# Side-chain recognition of a DUF2188 protein by an antibody Fv

The target was a DUF2188 domain-containing protein from Candidatus Peregrinibacteria.

Target sequence: MWFKCTPQRFVSHRKHDDKWIVKLAGAQRAAAVTEKKVDAVDIGRDIARRNKEELVIKDMKGRIQQKDSYGHDPRNISG

Starting Fv, numbered sequentially along each chain: VH: DVQLQQSGAELVRPGASVKLSCKASGYTSTYIRMHWVKQTPVHGLEWIGAIHTHFGRIAYSQKFKGKATKTADKSSSTAYMELRSLTSEDSAVYYCTISSYFNSDLMYWGQGTLVTVSS VL: DIVMTQSPKSMSMSVGERVTLSCKASENVRSSLSWYQQKPEQSPKLLIYGASNRYTGVPDRFTGSGSATDFTLTLSSVQAEDLADYYCGQDYNYPLTFGAGTKLELK

Co-folded model of the target and the binder:
Amino acid sequence: MWFKCTPQRFVSHRKHDDKWIVKLAGAQRAAAVTEKKVDAVDIGRDIARRNKEELVIKDMKGRIQQKDSYGHDPRNISG
Amino acid sequence: DVQLQQSGAELVRPGASVKLSCKASGYTSTYIRMHWVKQTPVHGLEWIGAIHTHFGRIAYSQKFKGKATKTADKSSSTAYMELRSLTSEDSAVYYCTISSYFNSDLMYWGQGTLVTVSS
Amino acid sequence: DIVMTQSPKSMSMSVGERVTLSCKASENVRSSLSWYQQKPEQSPKLLIYGASNRYTGVPDRFTGSGSATDFTLTLSSVQAEDLADYYCGQDYNYPLTFGAGTKLELK
């Protein structure tokens, strides 16, 4: 039985160096680090679309601004 | 030598649709973002959205949601934009412009396509 | 949306004068600010990117400065061929947004 199987790809702001990071939930390494938010969003969406993940975009304060799901789970798991 | 070649001017009636094209040539990478920008005397330059020619849609302006649909050619560095339910407010010069996938600077601009919506 | 405010709307100058154009962002865009030149009947051309970097082929008389919310384009000595509209635009966050432009006219 599947309860929640769609991986989450985060776009979030890293305060200590003022960069934007693209990172899979639970991963040790970011997939990308960018100076501009637009670049992190583009990279994050590309990865999430190809890997059928949920893209979660956060603002400067860490609040979720947008979620886009590219997953195919028949149970329609959402965040 | 990078060139962006846009489709020709359009004279159309209200309520119709138009599909604009923009082909990039002379660029050595298929990893580009193609943006659409509307220009009118009243509103100046307005960003409509962007599409990655290899990976598909990247981003769009909420203001143009439902008005503009953006697609890319599967086999070339060509982007398309369809404008629907045209009104006089859609009369403008439409530019395509490119940035690299890794840098959002709008480096090269097409010649522009004039769309005139008149009855 | 990040609002970009340019001033002045227009100005008239003589060849050789120093010109300063202002662009202010409603939010901190770091250095993600570009300047574009649009001559009559032409498409925009990139002049300055990253607030202060001249694009290839742009003359030294064009200098971009500023960061965060306040940006300036300076022409140290205006030439006749600099007659154009000048736009700033930010590429920090979507949607990309532009200022309303400054029209530079020669006396």
């Amino acid at each position: 039985m599947w309860f929640k199987c769609t991986p989450q790809r985060f776009v979030s702001h890293r305060k200590h160096d003022d960069k934007w990071i693209v990172k899979l939930a639970g991963a040790q390494r970011a997939a990308a680090v960018t100076e501009k938010k637009v670049d992190a969003v583009d990279i994050g969406r590309d990865i999430a679309r190809r890997n059928k993940e949920e893209l979660v975009i956060k603002d400067m304060k860490g609040r979720i601004q947008q979620k886009d799901s590219y997953g195919h789970d028949p149970r329609n798991i959402s965040g | 030598d990078v060139q962006l070649q846009q489709s020709g001017a359009e004279l159309v009636r209200p309520g119709a649709s138009v599909k604009l094209s923009c082909k990039a040539s002379g660029y050595t990478s298929t990893y580009i973002r193609m943006h659409w920008v509307k220009q009118t005397p009243v509103h100046g330059l307005e960003w409509i959205g962007a599409i990655h020619t290899h990976f598909g849609r990247i981003a769009y302006s909420q203001k143009f949601k439902g008005k503009a649909t953006k697609t890319a050619d599967k086999s070339s560095s060509t982007a398309y934009m369809e404008l629907r339910s045209l009104t006089s407010e859609d009369s403008a010069v439409y530019y395509c412009t490119i940035s690299s996938y890794f840098n959002s600077d709008l480096m090269y601009w097409g010649q522009g396509t004039l769309v005139t919506v008149s009855s | 949306d990040i609002v970009m405010t340019q001033s002045p709307k227009s100005m008239s100058m003589s060849v050789g004068e120093r010109v300063t154009l202002s662009c202010k962002a409603s939010e901190n865009v770091r250095s993600s600010l570009s300047w574009y030149q649009q001559k009559p009947e032409q498409s925009p051309k990139l002049l300055i990117y990253g607030a202060s970097n001249r694009y290839t082929g742009v003359p030294d008389r064009f200098t971009g400065s500023g960061s965060a919310t306040d940006f300036t384009l300076t022409l140290s000595s205006v030439q006749a061929e600099d007659l154009a509209d000048y736009y700033c635009g930010q590429d920090y966050n979507y949607p990309l947004t532009f200022g309303a432009g400054t029209k530079l006219e020669l006396k």

Nothing here was measured in an experiment: all structures and binding effects were computational predictions.

## Round 1

Heavy-chain R33Y + light-chain N93S + light-chain Y94N altered residues facing a target helix. R33 had formed salt bridges with target D39 and D42, and N93 had rested against target K37. Y94 had covered target V38, V41 and D42, hydrogen-bonding to the last.

All told, the variant was predicted to bind far more weakly, and the starting sequence remained the working design. No reliable bound arrangement emerged. Losing a positive charge and an aromatic ring around target D42 probably hurt, although the swaps' effects could not be separated.

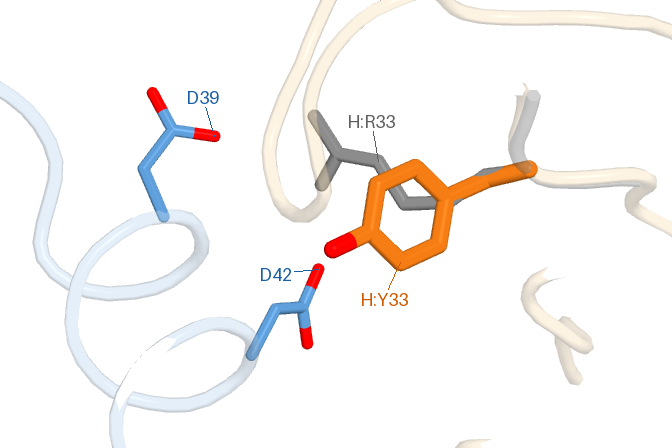
Heavy-chain R33Y is overlaid on the earlier pose, with the old side chain gray, the new one orange, and target D39 and D42 blue. These views use one predicted model apiece and draw its polar contacts as dashes; only those that persist from model to model count as bonds in the text.

## Round 2

The swaps were heavy-chain G56N + light-chain R30L + light-chain Y94L. G56 had lacked a consistent partner, R30 had paired with target D18, and Y94 had lain across target V38, V41 and D42.

Predicted engagement of the target waned, and the swaps were dropped. The variant could not be placed with confidence. Leucine offered neither arginine's charge nor tyrosine's hydroxyl, so lost polar bonds were a plausible cause.

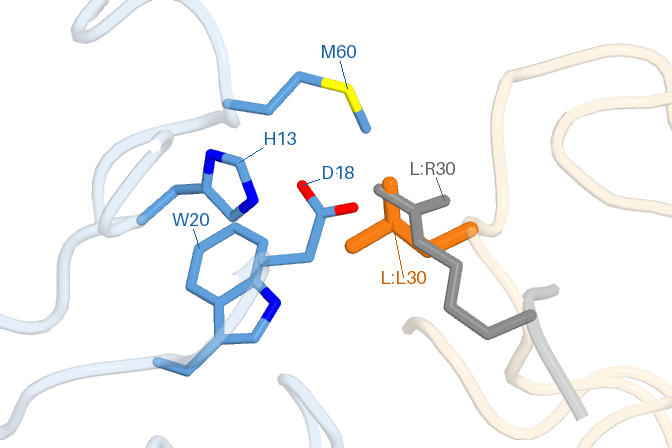
Light-chain R30L appears with target H13, D18, W20 and M60.

## Round 3

Light-chain D91F + Y92H + N93S changed consecutive residues of CDR-L3. D91 had formed a salt bridge with target K36, and N93 had touched target K37. Y92 had leaned on target K36, hydrogen-bonded to target W20, and made backbone-to-backbone hydrogen bonds with target K37 and V38.

Computed affinity for the target worsened sharply, so the working design stood. The new contacts were uncertain, but phenylalanine could not balance the lysine's charge, and histidine may have been too short to replace tyrosine.

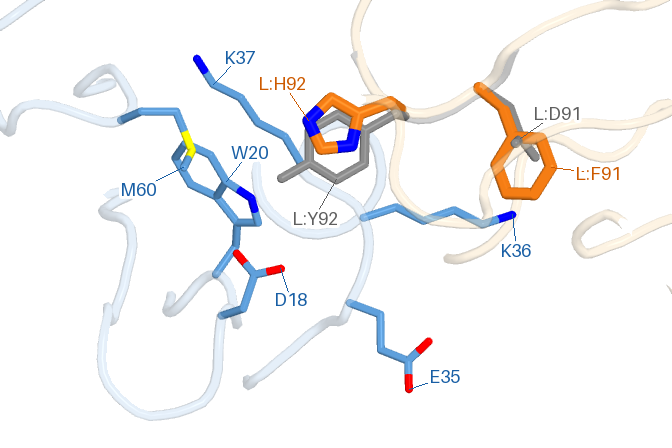
Light-chain Y92H + D91F is overlaid on the earlier pose near target W20, K36 and K37.

## Round 4

Heavy-chain R33G + light-chain Y92Q + light-chain Y94A replaced the arginine paired with target D39 and D42, along with the tyrosines beside target W20 and V41, respectively.

In summary, this was a large predicted setback, and it was discarded. Modelling gave no dependable complex. Glycine and alanine presumably left gaps along the target helix, while glutamine lacked the flat packing face of a ring.

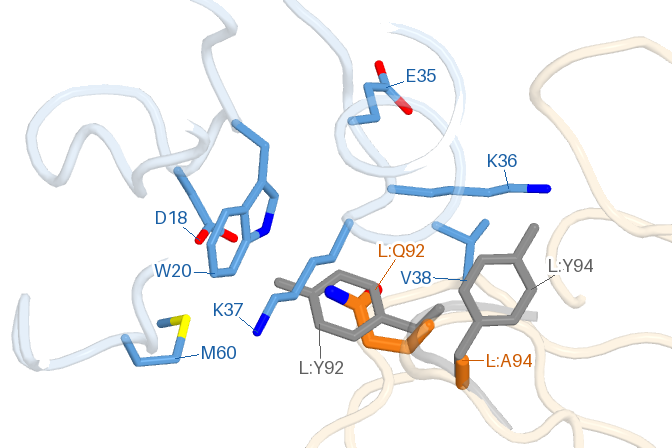
Light-chain Y92Q + Y94A is overlaid on the earlier pose beside target W20, K36, K37 and V38.

## Round 5

In heavy-chain G56Q + light-chain Y92H + light-chain N93S, the glycine had made no lasting contact. Y92 had engaged target W20 and K36 through V38, and N93 had adjoined target K37.

As a variant of the working design, this was predicted to be a much weaker binder and was set aside. Its position on the target was unresolved. Every salt-bridging residue had been retained, suggesting that charge pairing alone could not secure the interface.

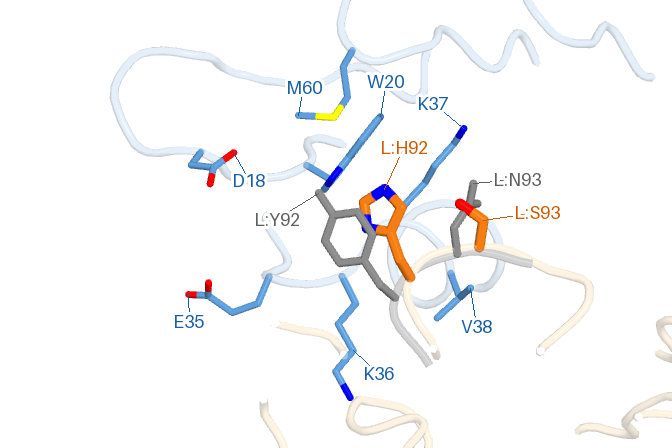
Light-chain Y92H + N93S appears with target W20, K36, K37 and V38.

## Round 6

Next came heavy-chain N103T + light-chain D91Y + light-chain Y94F. N103 had grazed target K36, D91 had paired with its charge, and Y94 had hydrogen-bonded to target D42 while covering V38 and V41.

All told, the variant was expected to bind far more weakly and was not kept. No trustworthy pose was found. Because phenylalanine preserved the ring at 94, the missing hydroxyl there, or the exchange of charge for bulk at 91, seemed the likelier explanation.

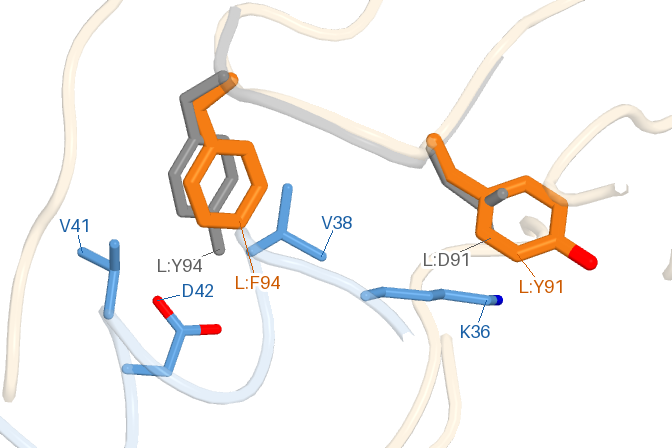
Light-chain Y94F + D91Y is overlaid on the earlier pose with target K36, V38, V41 and D42.

## Round 7

Heavy-chain R57T was a single swap in CDR-H2, where the arginine had brushed target R45 and R49.

Predicted engagement of the target intensified, and the variant became the working design. T57 settled against target R45 and D46 and hydrogen-bonded to D46, while heavy-chain R33 gained packing against target D42. The swap probably relieved repulsion among arginines and supplied a short polar side chain that fitted the helix surface.

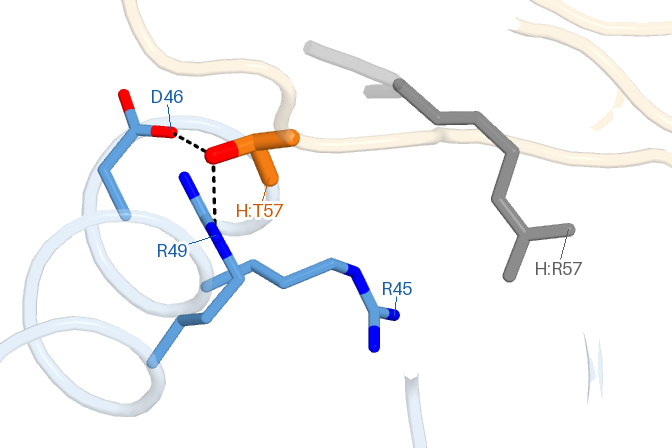
Heavy-chain R57T appears with target R45, D46 and R49.

## Round 8

The swaps were heavy-chain F55H + heavy-chain G56D + light-chain Y92K. The F55 backbone had hydrogen-bonded to target R49, which G56 had skimmed. Y92 had packed against target W20 and K36 and bonded to the backbone of K37 and V38.

Computed affinity worsened greatly, leaving the working design unchanged. The binding geometry was uncertain. A lysine beside target K36 and K37 may have added repulsion just where aromatic packing was removed.

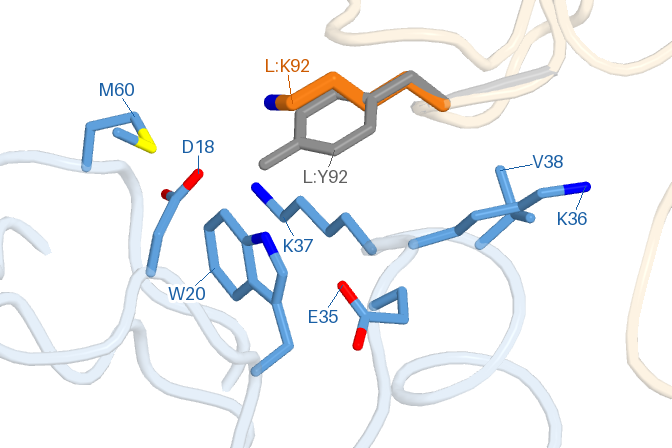
Light-chain Y92K is overlaid on the earlier pose near target W20, K36, K37 and V38.

## Round 9

Light-chain Y92G + N93S + Y94K rewrote the stretch that had contacted target W20, K36 through V38, V41 and D42.

The prediction amounted to a severe setback, and none of the swaps was retained. No convincing complex formed in the model. Removing both rings probably stripped away much of the loop's contact surface, and glycine may have loosened its hydrogen-bonding backbone.

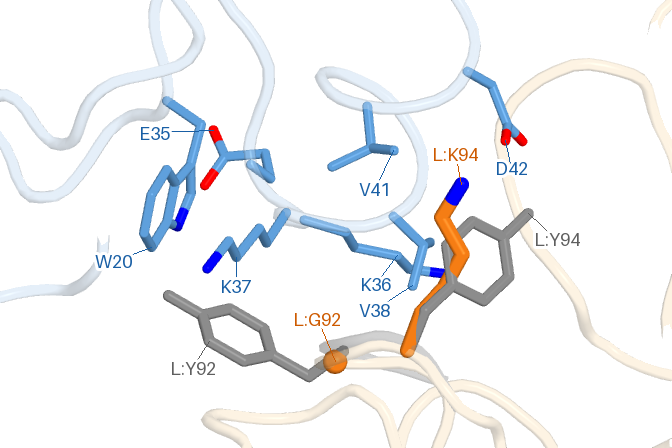
Light-chain Y92G + Y94K is overlaid on the earlier pose with target W20, K36, V38, V41 and D42.

## Round 10

Heavy-chain H52N + heavy-chain F102G + light-chain N93D spanned three loops. H52 and F102 had made glancing contact with target D46 and D39, respectively, and N93 had rested on target K37.

This variant was predicted to be a stronger binder than the working design and replaced it. D93 kept the packing and added a salt bridge to target K37. N52 had no regular partner, G102 still grazed target D39, and heavy-chain Y101 lost a hydrogen bond to target D46. Adding a complementary charge with little change in shape was the most evident explanation, though N93D was never tested alone.

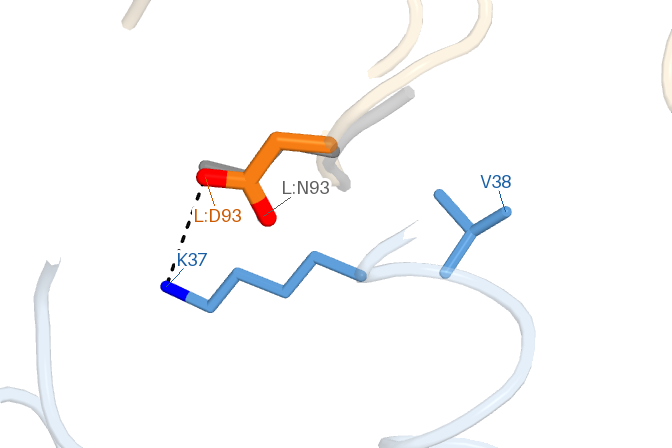
Light-chain N93D appears with target K37 and V38.

## Round 11

The swaps were heavy-chain N52G + heavy-chain G102N + light-chain S32E. N52 had lacked a stable contact, G102 had skimmed target D39, and S32 had lain against target K36.

All told, the variant was predicted to bind much more weakly and was rejected. E32 added a salt bridge to target K36, N102 brushed target K36 and D39, and G52 remained unengaged. Heavy-chain F55 lost its backbone bond to target R49. These contacts did not readily explain so large a decline. Glycine may have unsettled CDR-H2, and another acid may have offered little to a lysine already paired with light-chain D91.

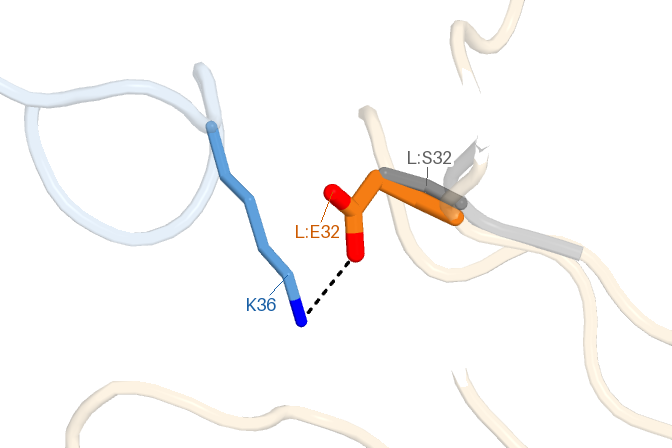
Light-chain S32E appears with target K36.

## Round 12

Heavy-chain F55Y + heavy-chain S104L + light-chain Y92D followed. F55 had contacted target D46 and R49, S104 had lightly touched target K36, V38 and D39, and Y92 had held target W20 and K36 through V38.

Modelled engagement waned steeply, and the working design stayed. The Fv shifted, with Y55 against target D42, I43 and D46 and L104 against target V38. D92 only grazed target K36, K37 and M60, and light-chain Y94 lost its hold on target V41 and D42. New hydrogen bonds from heavy-chain T57 to target D42 and light-chain R30 to the target D18 backbone did not compensate. Y92 had probably helped to position the whole loop.

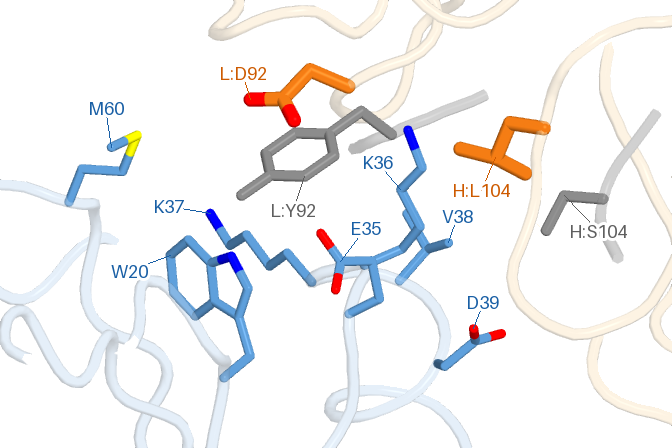
Light-chain Y92D + heavy-chain S104L appears with target W20, K36, K37, V38, D39 and M60.

## Round 13

In heavy-chain G102H + light-chain R30I + light-chain D93E, the glycine had scarcely reached target D39. R30 and D93 had formed salt bridges with target D18 and K37, respectively.

Predicted affinity worsened, and the swaps were not carried forward. E93 kept the bridge and hydrogen-bonded to target Q65, I30 packed against target D18 and M60, and H102 brushed target D39 and I43. Light-chain N28 and Y92 gained packing against target M60, and Y92 against target W20. The lost charge pair with D18 may have outweighed these additions, consistent with round 2.

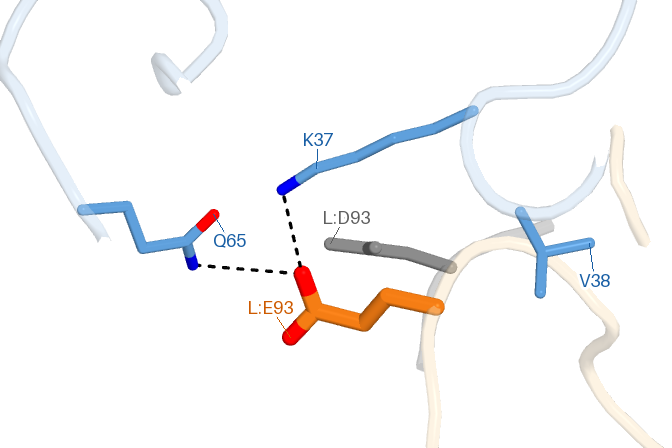
Light-chain D93E appears with target K37, V38 and Q65.

## Round 14

Heavy-chain R33T changed only the CDR-H1 arginine, which in the working design had packed against target D42 and formed a salt bridge with it.

In summary, the swap was a predicted setback, and arginine was retained. T33 made no consistent contact, although heavy-chain Y101 regained its hydrogen bond to target D46. This acidic patch apparently favored a long, positive side chain, which tyrosine and glycine had also failed to provide.

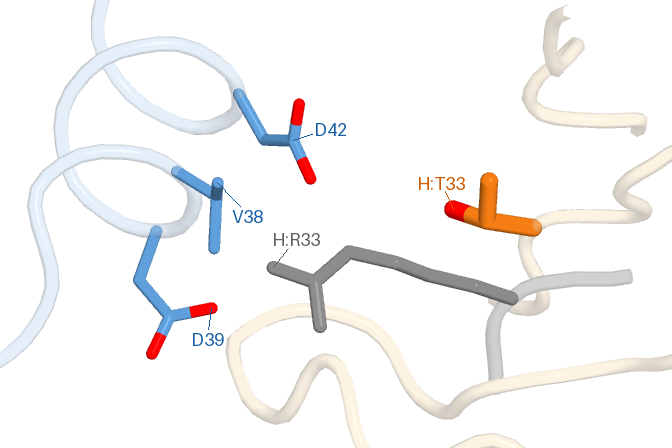
Heavy-chain R33T appears with target V38, D39 and D42.

## Round 15

The swaps were heavy-chain F55L + Y101F + L106P. F55 had rested on target D46 and bonded through its backbone to target R49. Y101 had touched target I43, while L106 had no regular partner.

As a variant of the working design, this was a stronger predicted binder, and all three swaps were adopted. L55 fitted against target D42, I43 and D46, and the backbone bond to target R49 passed to heavy-chain G56. Neither F101 nor P106 steadily touched the target. Leucine may have suited the helix surface better, though an indirect effect on the shape of CDR-H3 was also possible.

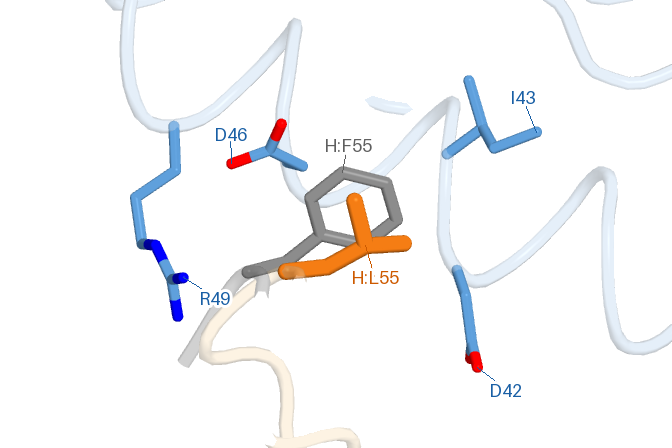
Heavy-chain F55L appears with target D42, I43, D46 and R49.

## Round 16

The swaps were heavy-chain N52D + heavy-chain S104Y + light-chain Y92L. N52 had by now acquired a hydrogen bond to target D42, S104 had grazed target K36, and Y92 had kept its contacts with target W20 and K36 through V38.

All told, the variant was predicted to bind far more weakly and was discarded. Its contacts could not be assigned reliably. Aspartate may have repelled target D42, and leucine lacked the ring and hydroxyl of Y92.

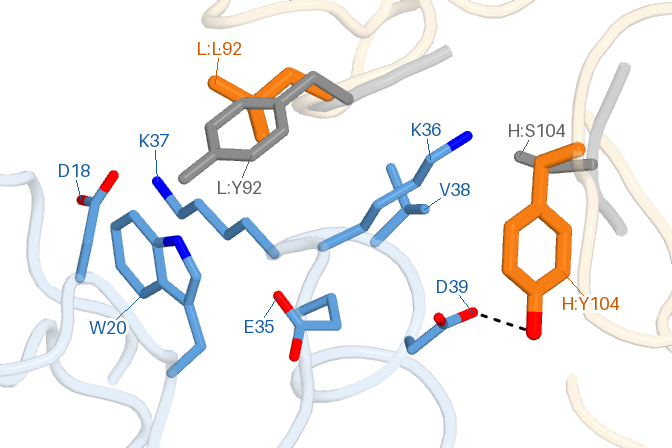
Light-chain Y92L + heavy-chain S104Y appears with target W20, K36, K37, V38 and D39.

## What the predictions favored

The best design came from round 15 and carried heavy-chain H52N + F55L + R57T + Y101F + F102G + L106P with light-chain N93D. It was predicted to bind far better than the starting Fv, with a confidently modelled interface.

Final sequence: VH: DVQLQQSGAELVRPGASVKLSCKASGYTSTYIRMHWVKQTPVHGLEWIGAINTHLGTIAYSQKFKGKATKTADKSSSTAYMELRSLTSEDSAVYYCTISSFGNSDPMYWGQGTLVTVSS VL: DIVMTQSPKSMSMSVGERVTLSCKASENVRSSLSWYQQKPEQSPKLLIYGASNRYTGVPDRFTGSGSATDFTLTLSSVQAEDLADYYCGQDYDYPLTFGAGTKLELK

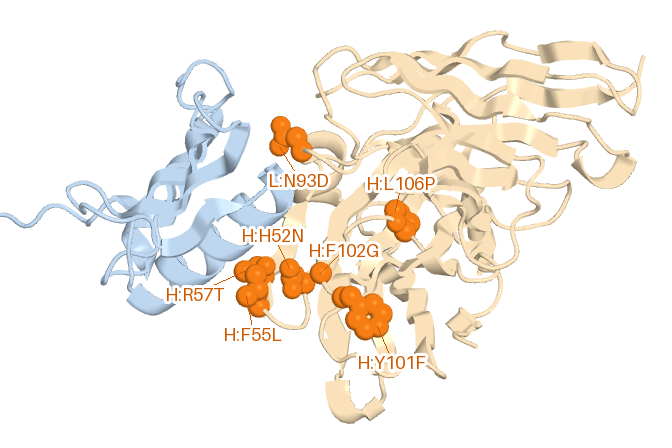
The final complex shows the target in pale blue and the binder in pale orange, with side chains that differ from the start as orange spheres.

The predictions favored a light chain with tyrosines at 92 and 94, the first against target W20 and K36 and the second across target V38, V41 and D42. Every variant replacing either fared worse, although each carried other swaps too. Around these rings, the preferred charges complemented the target: light-chain D91 and D93 for target K36 and K37, light-chain R30 for target D18, and heavy-chain R33 for target D39 and D42.

Along the target helix from D42 to R49, the favored heavy chain offered a neutral hydrogen-bonding asparagine at 52, a hydrophobic leucine at 55, a backbone bond from G56 and a small polar threonine at 57. The predictions argued against arginine facing target R45 and R49, against trading established salt bridges for hydrophobic contact, and against accepting new contacts at the expense of the light-chain tyrosines.